# Minibinder design against a HutD-family protein

Target, a HutD-family protein: MRILRASGRAATPWSNGGGVTREIAAHPPGAGWDTFDWRVSLAEVTRDGPYSPLPGIRRILTVVDGGGLELTVDGTRCLLPDRFRPFAFPGGADTDSRLLDGPVVNLNVMVREGRAGAGVEMVRGTREVPPGDALVVAVEGRTDLSAPGTSGVRLERFDAALLTGPRGRQGARVRTDGVAALILLSGR

Starting minibinder: MTYEDAIWELKEKFMDEDVDLDLRYDEEEEIFYADIDGEVIKYFGSAPEKVKKLVIEEIRKLRRR

The predicted pose of the binder on its target:
Amino acid sequence: MRILRASGRAATPWSNGGGVTREIAAHPPGAGWDTFDWRVSLAEVTRDGPYSPLPGIRRILTVVDGGGLELTVDGTRCLLPDRFRPFAFPGGADTDSRLLDGPVVNLNVMVREGRAGAGVEMVRGTREVPPGDALVVAVEGRTDLSAPGTSGVRLERFDAALLTGPRGRQGARVRTDGVAALILLSGR
Amino acid sequence: MTYEDAIWELKEKFMDEDVDLDLRYDEEEEIFYADIDGEVIKYFGSAPEKVKKLVIEEIRKLRRR
Repeated sequence: MRILRASGRAATPWSNGGGVTREIAAHPPGAGWDTFDWRVSLAEVTRDGPYSPLPGIRRILTVVDGGGLELTVDGTRCLLPDRFRPFAFPGGADTDSRLLDGPVVNLNVMVREGRAGAGVEMVRGTREVPPGDALVVAVEGRTDLSAPGTSGVRLERFDAALLTGPRGRQGARVRTDGVAALILLSGR
Repeated sequence: MTYEDAIWELKEKFMDEDVDLDLRYDEEEEIFYADIDGEVIKYFGSAPEKVKKLVIEEIRKLRRR
């Protein structure tokens, strides 16, 4: 289990001034845009605008703070007016974003099709972590993460824990008084 | 309120206006669909009251153009 605290996270301002991205984790470590298998980040978005196309990437976007946004994906208008509803779309699509009511914070999960897969579940209350690699992100409130043989760990907002290891990792449990994201990661 | 109530109220609110509304809720996918004069909009994860408000706002925007 590797703990990834929000306070240690580097910020990357966007060239257009419309936002800031903070990477939570990527695989393999140190991967760039053309080499990651999967990448998870938080983006603070303050302006409308197009997304750069990412061919071969599947994106799962979840609004975790703010008043929502509209994504137009290959001409289809998709409104995301509430927090904590994961939305999957092709990274290669022609995508434009419009803020519905002020700035948002988005949790972004990106996977390179053919090399990785991901699913995102929003957790309220208690959840056993399924076998395999997972990333747990505290997105609202306080989240506790425990596993057999550990004293457990407390995640504050936007802290994360990367759960990797031998096949069949068992007994890890998420408990939250708010909301946590459970990101299930797979290799191909 | 239910999504069926929201659909009924939207149709009633605009019944005397020249707008073509086709509204439905997909319970399995949790997506509300609004076809407003041929323009289709999908609403993800919103409560019926909020969706009703957002559809009213969208009708007004489309009518001002």

All structures and effects on binding described here came from computational predictions, not from measurements.

## The binder's strand 3 and its surroundings

The first mutant combined F44Y and K61R and was predicted to be advantageous over the starting design. On binder strand 3, Tyr44 kept phenylalanine's backbone hydrogen bond to target Leu79 and its place against target Cys78, Leu80, Arg85 and Phe87, a largely nonpolar patch suited to an aromatic ring. On helix 2, Arg61 lay near the like charge of target Arg98, as lysine had, and also approached Arg77. These contacts did not explain the gain. The mutant became the template, the design on which further substitutions were made.

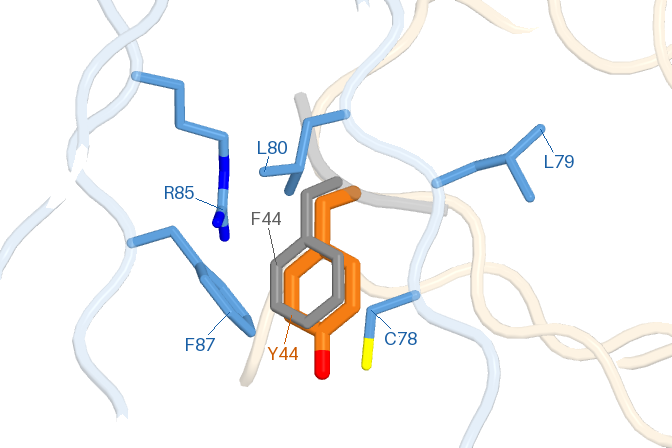
F44Y with target Cys78, Leu79, Leu80, Arg85 and Phe87, showing the old side chain in gray, the new one in orange and target residues in blue. Dashes in these pictures mark polar contacts in a single prediction; only those that persist from model to model count as bonds in the text.

With K50E and R61P, computed binding went down sharply. The template's Lys50, on helix 2, had formed a salt bridge with target Asp82 and a hydrogen bond to the backbone of target Pro81. The mutant could not be placed reliably on the target. Glutamate may have repelled Asp82, and proline may have disrupted the helix.

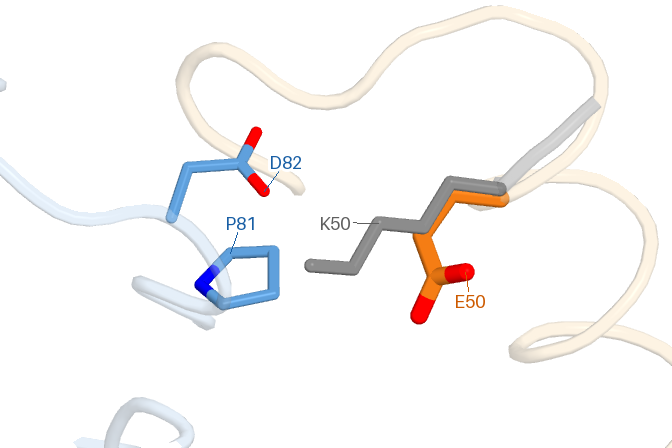
K50E with target Pro81 and Asp82.

Y44P with S46T was predicted to be severely damaging, and no dependable complex emerged. Proline lacks both an aromatic ring and a backbone NH, so it probably compromised packing as well as strand pairing with target Leu79. In the following binder loop, Ser46 had hydrogen-bonded to target Asp82, but the effect of threonine there could not be separated.

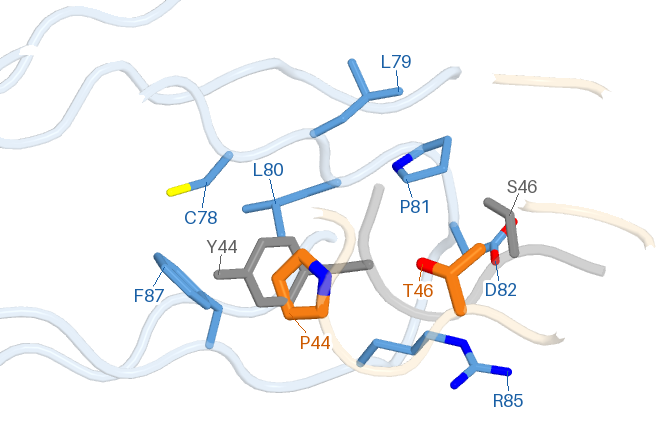
Y44P and S46T with target Cys78 through Asp82, Arg85 and Phe87.

The pair E29G and Y44W was computed to be highly unfavorable, leaving the binder's position uncertain. Tryptophan may have been too bulky for the patch that accommodated phenylalanine and tyrosine. Binder Glu29 had made a backbone hydrogen bond to target Arg85, which glycine could in principle retain, though perhaps from a looser loop.

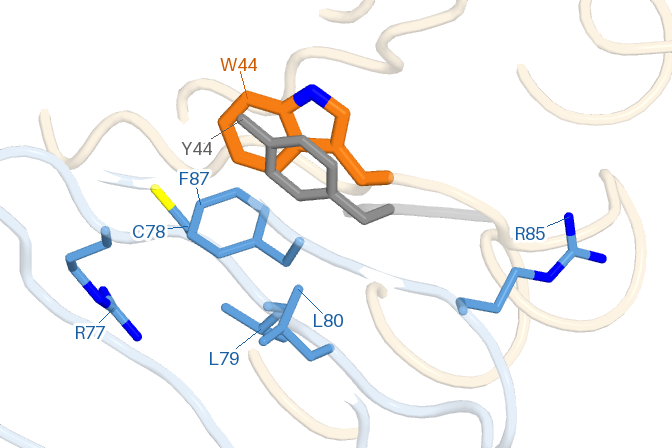
Y44W with target Arg77 through Leu80, Arg85 and Phe87.

Computed binding went down steeply for G45D with R61Y. In the binder loop, Asp45 only grazed target Asp82 and Arg85, as glycine had, while Tyr61 made no lasting contact. Removing a positive charge near target Arg77 and Arg98 might have been expected to help, so the contacts offered little explanation. The loop may have needed glycine's backbone freedom.

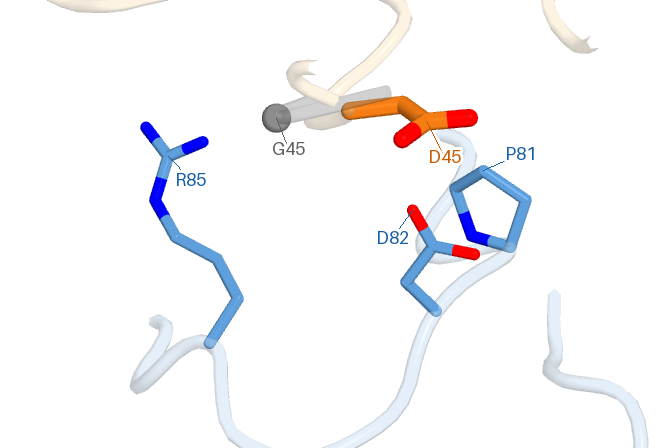
G45D with target Pro81, Asp82 and Arg85.

Y43F and Y44D together were predicted to be very damaging, and the mutant had no well-defined bound arrangement. Binder Tyr43 had rested on target Leu79, and phenylalanine removed only its hydroxyl. Asp44 seemed the likelier cause, since it offered a short, charged side chain to a mostly nonpolar surface.

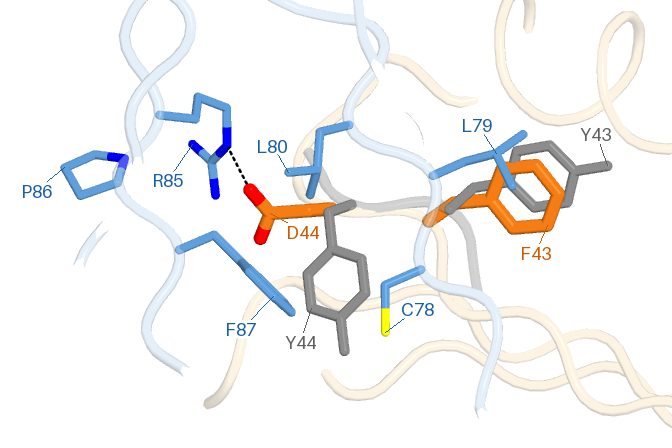
Y43F and Y44D with target Cys78 through Leu80 and Arg85 through Phe87.

Y43I and L62I together were predicted to be strongly advantageous. Where binder Tyr43 had touched target Leu79, Ile43 reached both Leu79 and Pro81. Isoleucine favors strand conformations, and its branched, nonpolar shape plausibly fitted this surface better. On helix 2, Glu58 gained a salt bridge to target Arg98, and Arg61 settled against that same residue. Binder position 62 had no persistent contact before or after, although its contribution could not be excluded. Both substitutions entered the template.

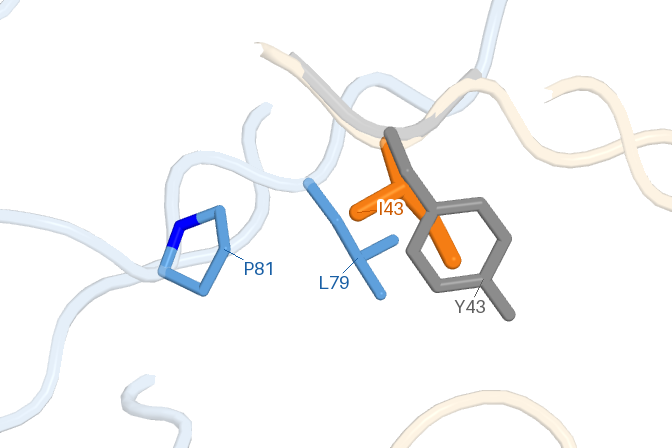
Y43I with target Leu79 and Pro81.

For Y44W with S46Y, computed binding went far below that of the new template, and no trustworthy placement was found. This repeated result with tryptophan supported a size limit at binder position 44, though neither mutant tested it alone. A bulky Tyr46 may also have been unable to reproduce serine's hydrogen bond to target Asp82.

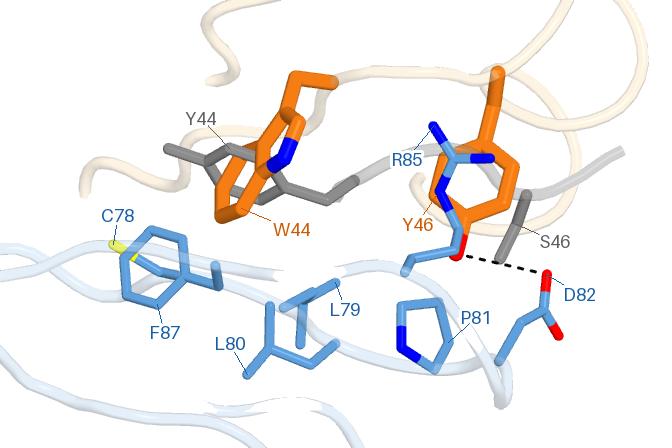
Y44W and S46Y with target Cys78 through Asp82, Arg85 and Phe87.

The mutant carrying E39F and Y44R was computed to be strongly unfavorable. Binder Arg44 kept the backbone pairing with target Leu79 and found a hydrogen bond to the backbone of target Pro86. However, it lost tyrosine's packing against target Cys78 and Phe87 and put a positive charge beside Arg85. Earlier on strand 3, Phe39 gave up glutamate's salt bridge to target Arg77 with no stable replacement. Either loss could have mattered.

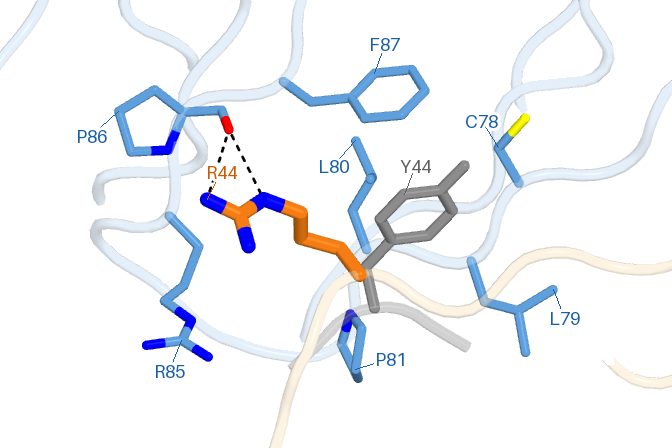
Y44R with target Cys78 through Pro81 and Arg85 through Phe87.

## The binder's helix 1 and adjoining loop

With W8E and M15E, computed binding went up. Neither binder position, 8 in helix 1 or 15 in a loop, made sustained contact with the target before or after, so direct interactions did not explain the result. Exchanging hydrophobic side chains for glutamates may have suited the binder's own surface, or added long-range attraction to the target's arginines. Both were carried into the template.

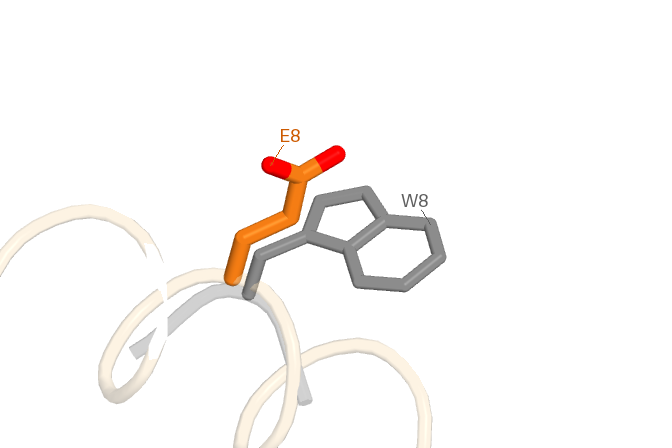
W8E, with no target residue near enough to be drawn.

## The binder's helix 2 and the charged flanks

E39Q with E58R was predicted to be highly damaging. The template's Glu39 had formed a salt bridge with target Arg77, and its Glu58 with target Arg77 and Arg98. Neutral Gln39 scarcely reached Arg77, while Arg58 confronted both arginines with a like charge. A new salt bridge from Arg58 to target Glu70 apparently did not compensate.

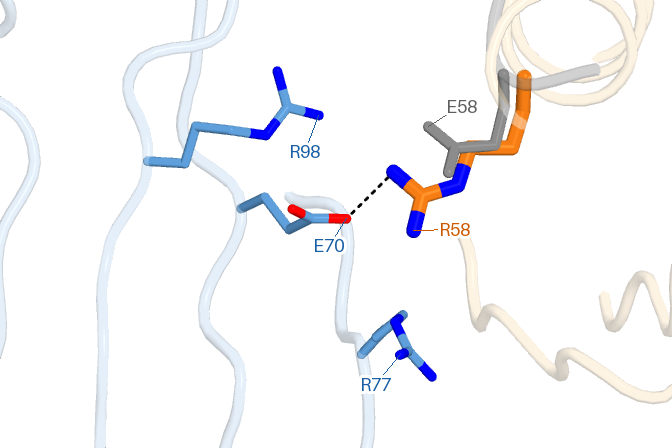
E58R with target Glu70, Arg77 and Arg98.

Combining E30W and K50N was computed to be unfavorable. On binder strand 2, Trp30 lost glutamate's salt bridge to target Arg85, although binder Glu29 formed one instead, perhaps cushioning the loss. Asn50, shorter than lysine and uncharged, only brushed target Pro81 and Asp82, without the former hydrogen bond and salt bridge.

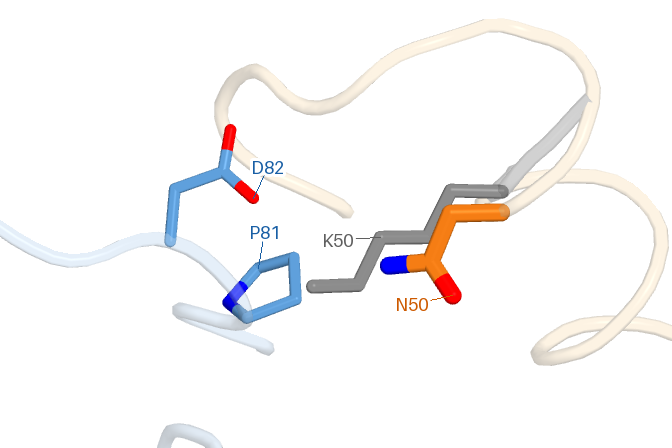
K50N with target Pro81 and Asp82.

E58W and I62E sent computed binding down by a wide margin. Binder Trp58 lay against target Arg77 and hydrogen-bonded to target Glu70, probably a poor exchange for the salt bridges to Arg77 and Arg98. Binder Ile62 had made glancing contact with target Arg77 in this template, whereas Glu62 had no consistent partner.

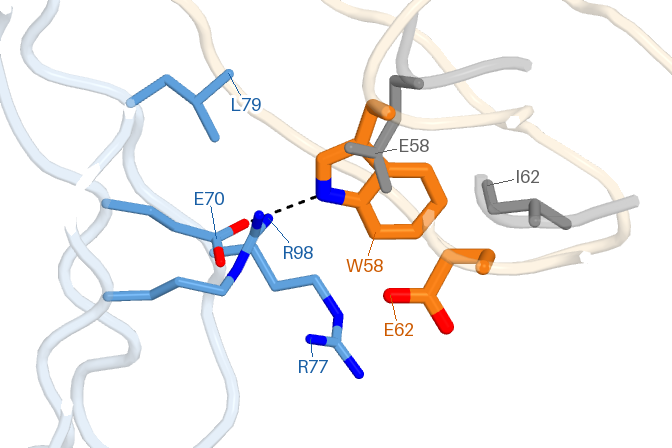
E58W and I62E with target Glu70, Arg77, Leu79 and Arg98.

The mutant with K42E and E58Y was predicted to be damaging. On strand 3, Glu42 preserved lysine's contact with target Thr76 and its backbone pairing with target Arg77 and Leu79. Binder Tyr58 leaned on Arg77 and hydrogen-bonded to it, but could not form glutamate's salt bridges. The missing negative charge at position 58 was a plausible cause, shared by every replacement tried there.

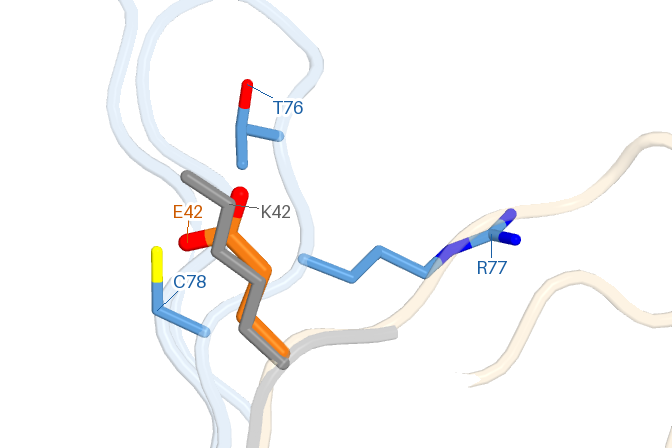
K42E with target Thr76, Arg77 and Cys78.

G45D paired with K50F was computed to be very unfavorable. Binder Phe50 rested against target Pro81 but lost lysine's hydrogen bond to that residue's backbone and its salt bridge to target Asp82. Binder Asp45 again stayed at the fringe of the interface. Lost polar contacts, a strained loop or both may have been responsible.

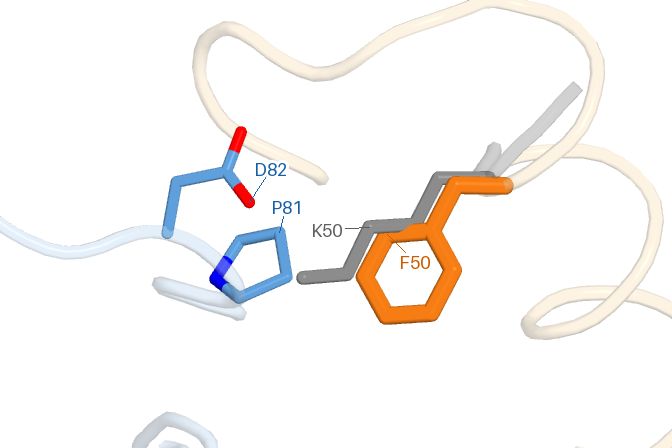
K50F with target Pro81 and Asp82.

## The whole interface

The best design carried W8E, M15E, Y43I, F44Y, K61R and L62I. Its computed binding was far above that of the starting design, and its interface was predicted with confidence.

Final minibinder: MTYEDAIEELKEKFEDEDVDLDLRYDEEEEIFYADIDGEVIKIYGSAPEKVKKLVIEEIRRIRRR

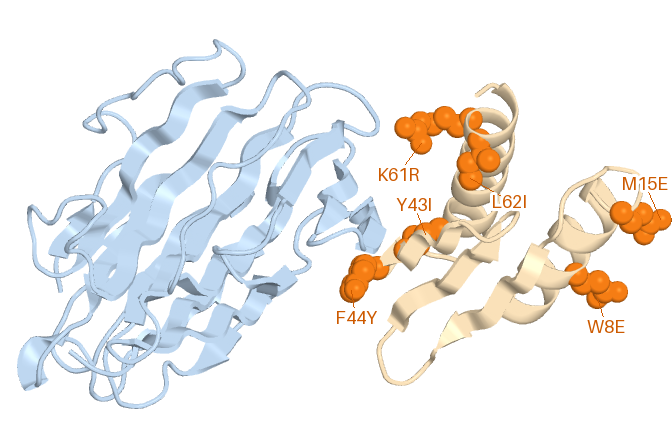
The final complex, with the target in pale blue, the binder in pale orange and side chains that differ from the start as orange spheres.

Because substitutions always came in pairs, preferences at single positions remained inferences. The predictions favored a binder strand that paired, through the backbone of positions 42 and 44, with target Arg77 and Leu79. Along that strand, they favored a tyrosine- or phenylalanine-sized ring at 44 for target Cys78, Leu80, Arg85 and Phe87, and a branched, nonpolar isoleucine at 43 for target Leu79 and Pro81. Binder Ile41 and Leu54 added packing but were never varied.

Around this core, the predictions favored complementary charges: binder Glu39 and Glu58 for target Arg77, with Glu58 also reaching Arg98, binder Glu30 for target Arg85, and binder Lys50 for target Asp82. The favored binder loop kept Gly45 and a small hydrogen-bonding Ser46, and glutamates at 8 and 15 appeared jointly helpful from outside the interface.

The binder substitutions to avoid, by these predictions, were proline, tryptophan or a charged residue at 44, aspartate at 45, proline in helix 2, and any that removed or reversed the charge at 39, 50 or 58. Mutants that traded salt bridges for aromatic contacts consistently had lower computed binding.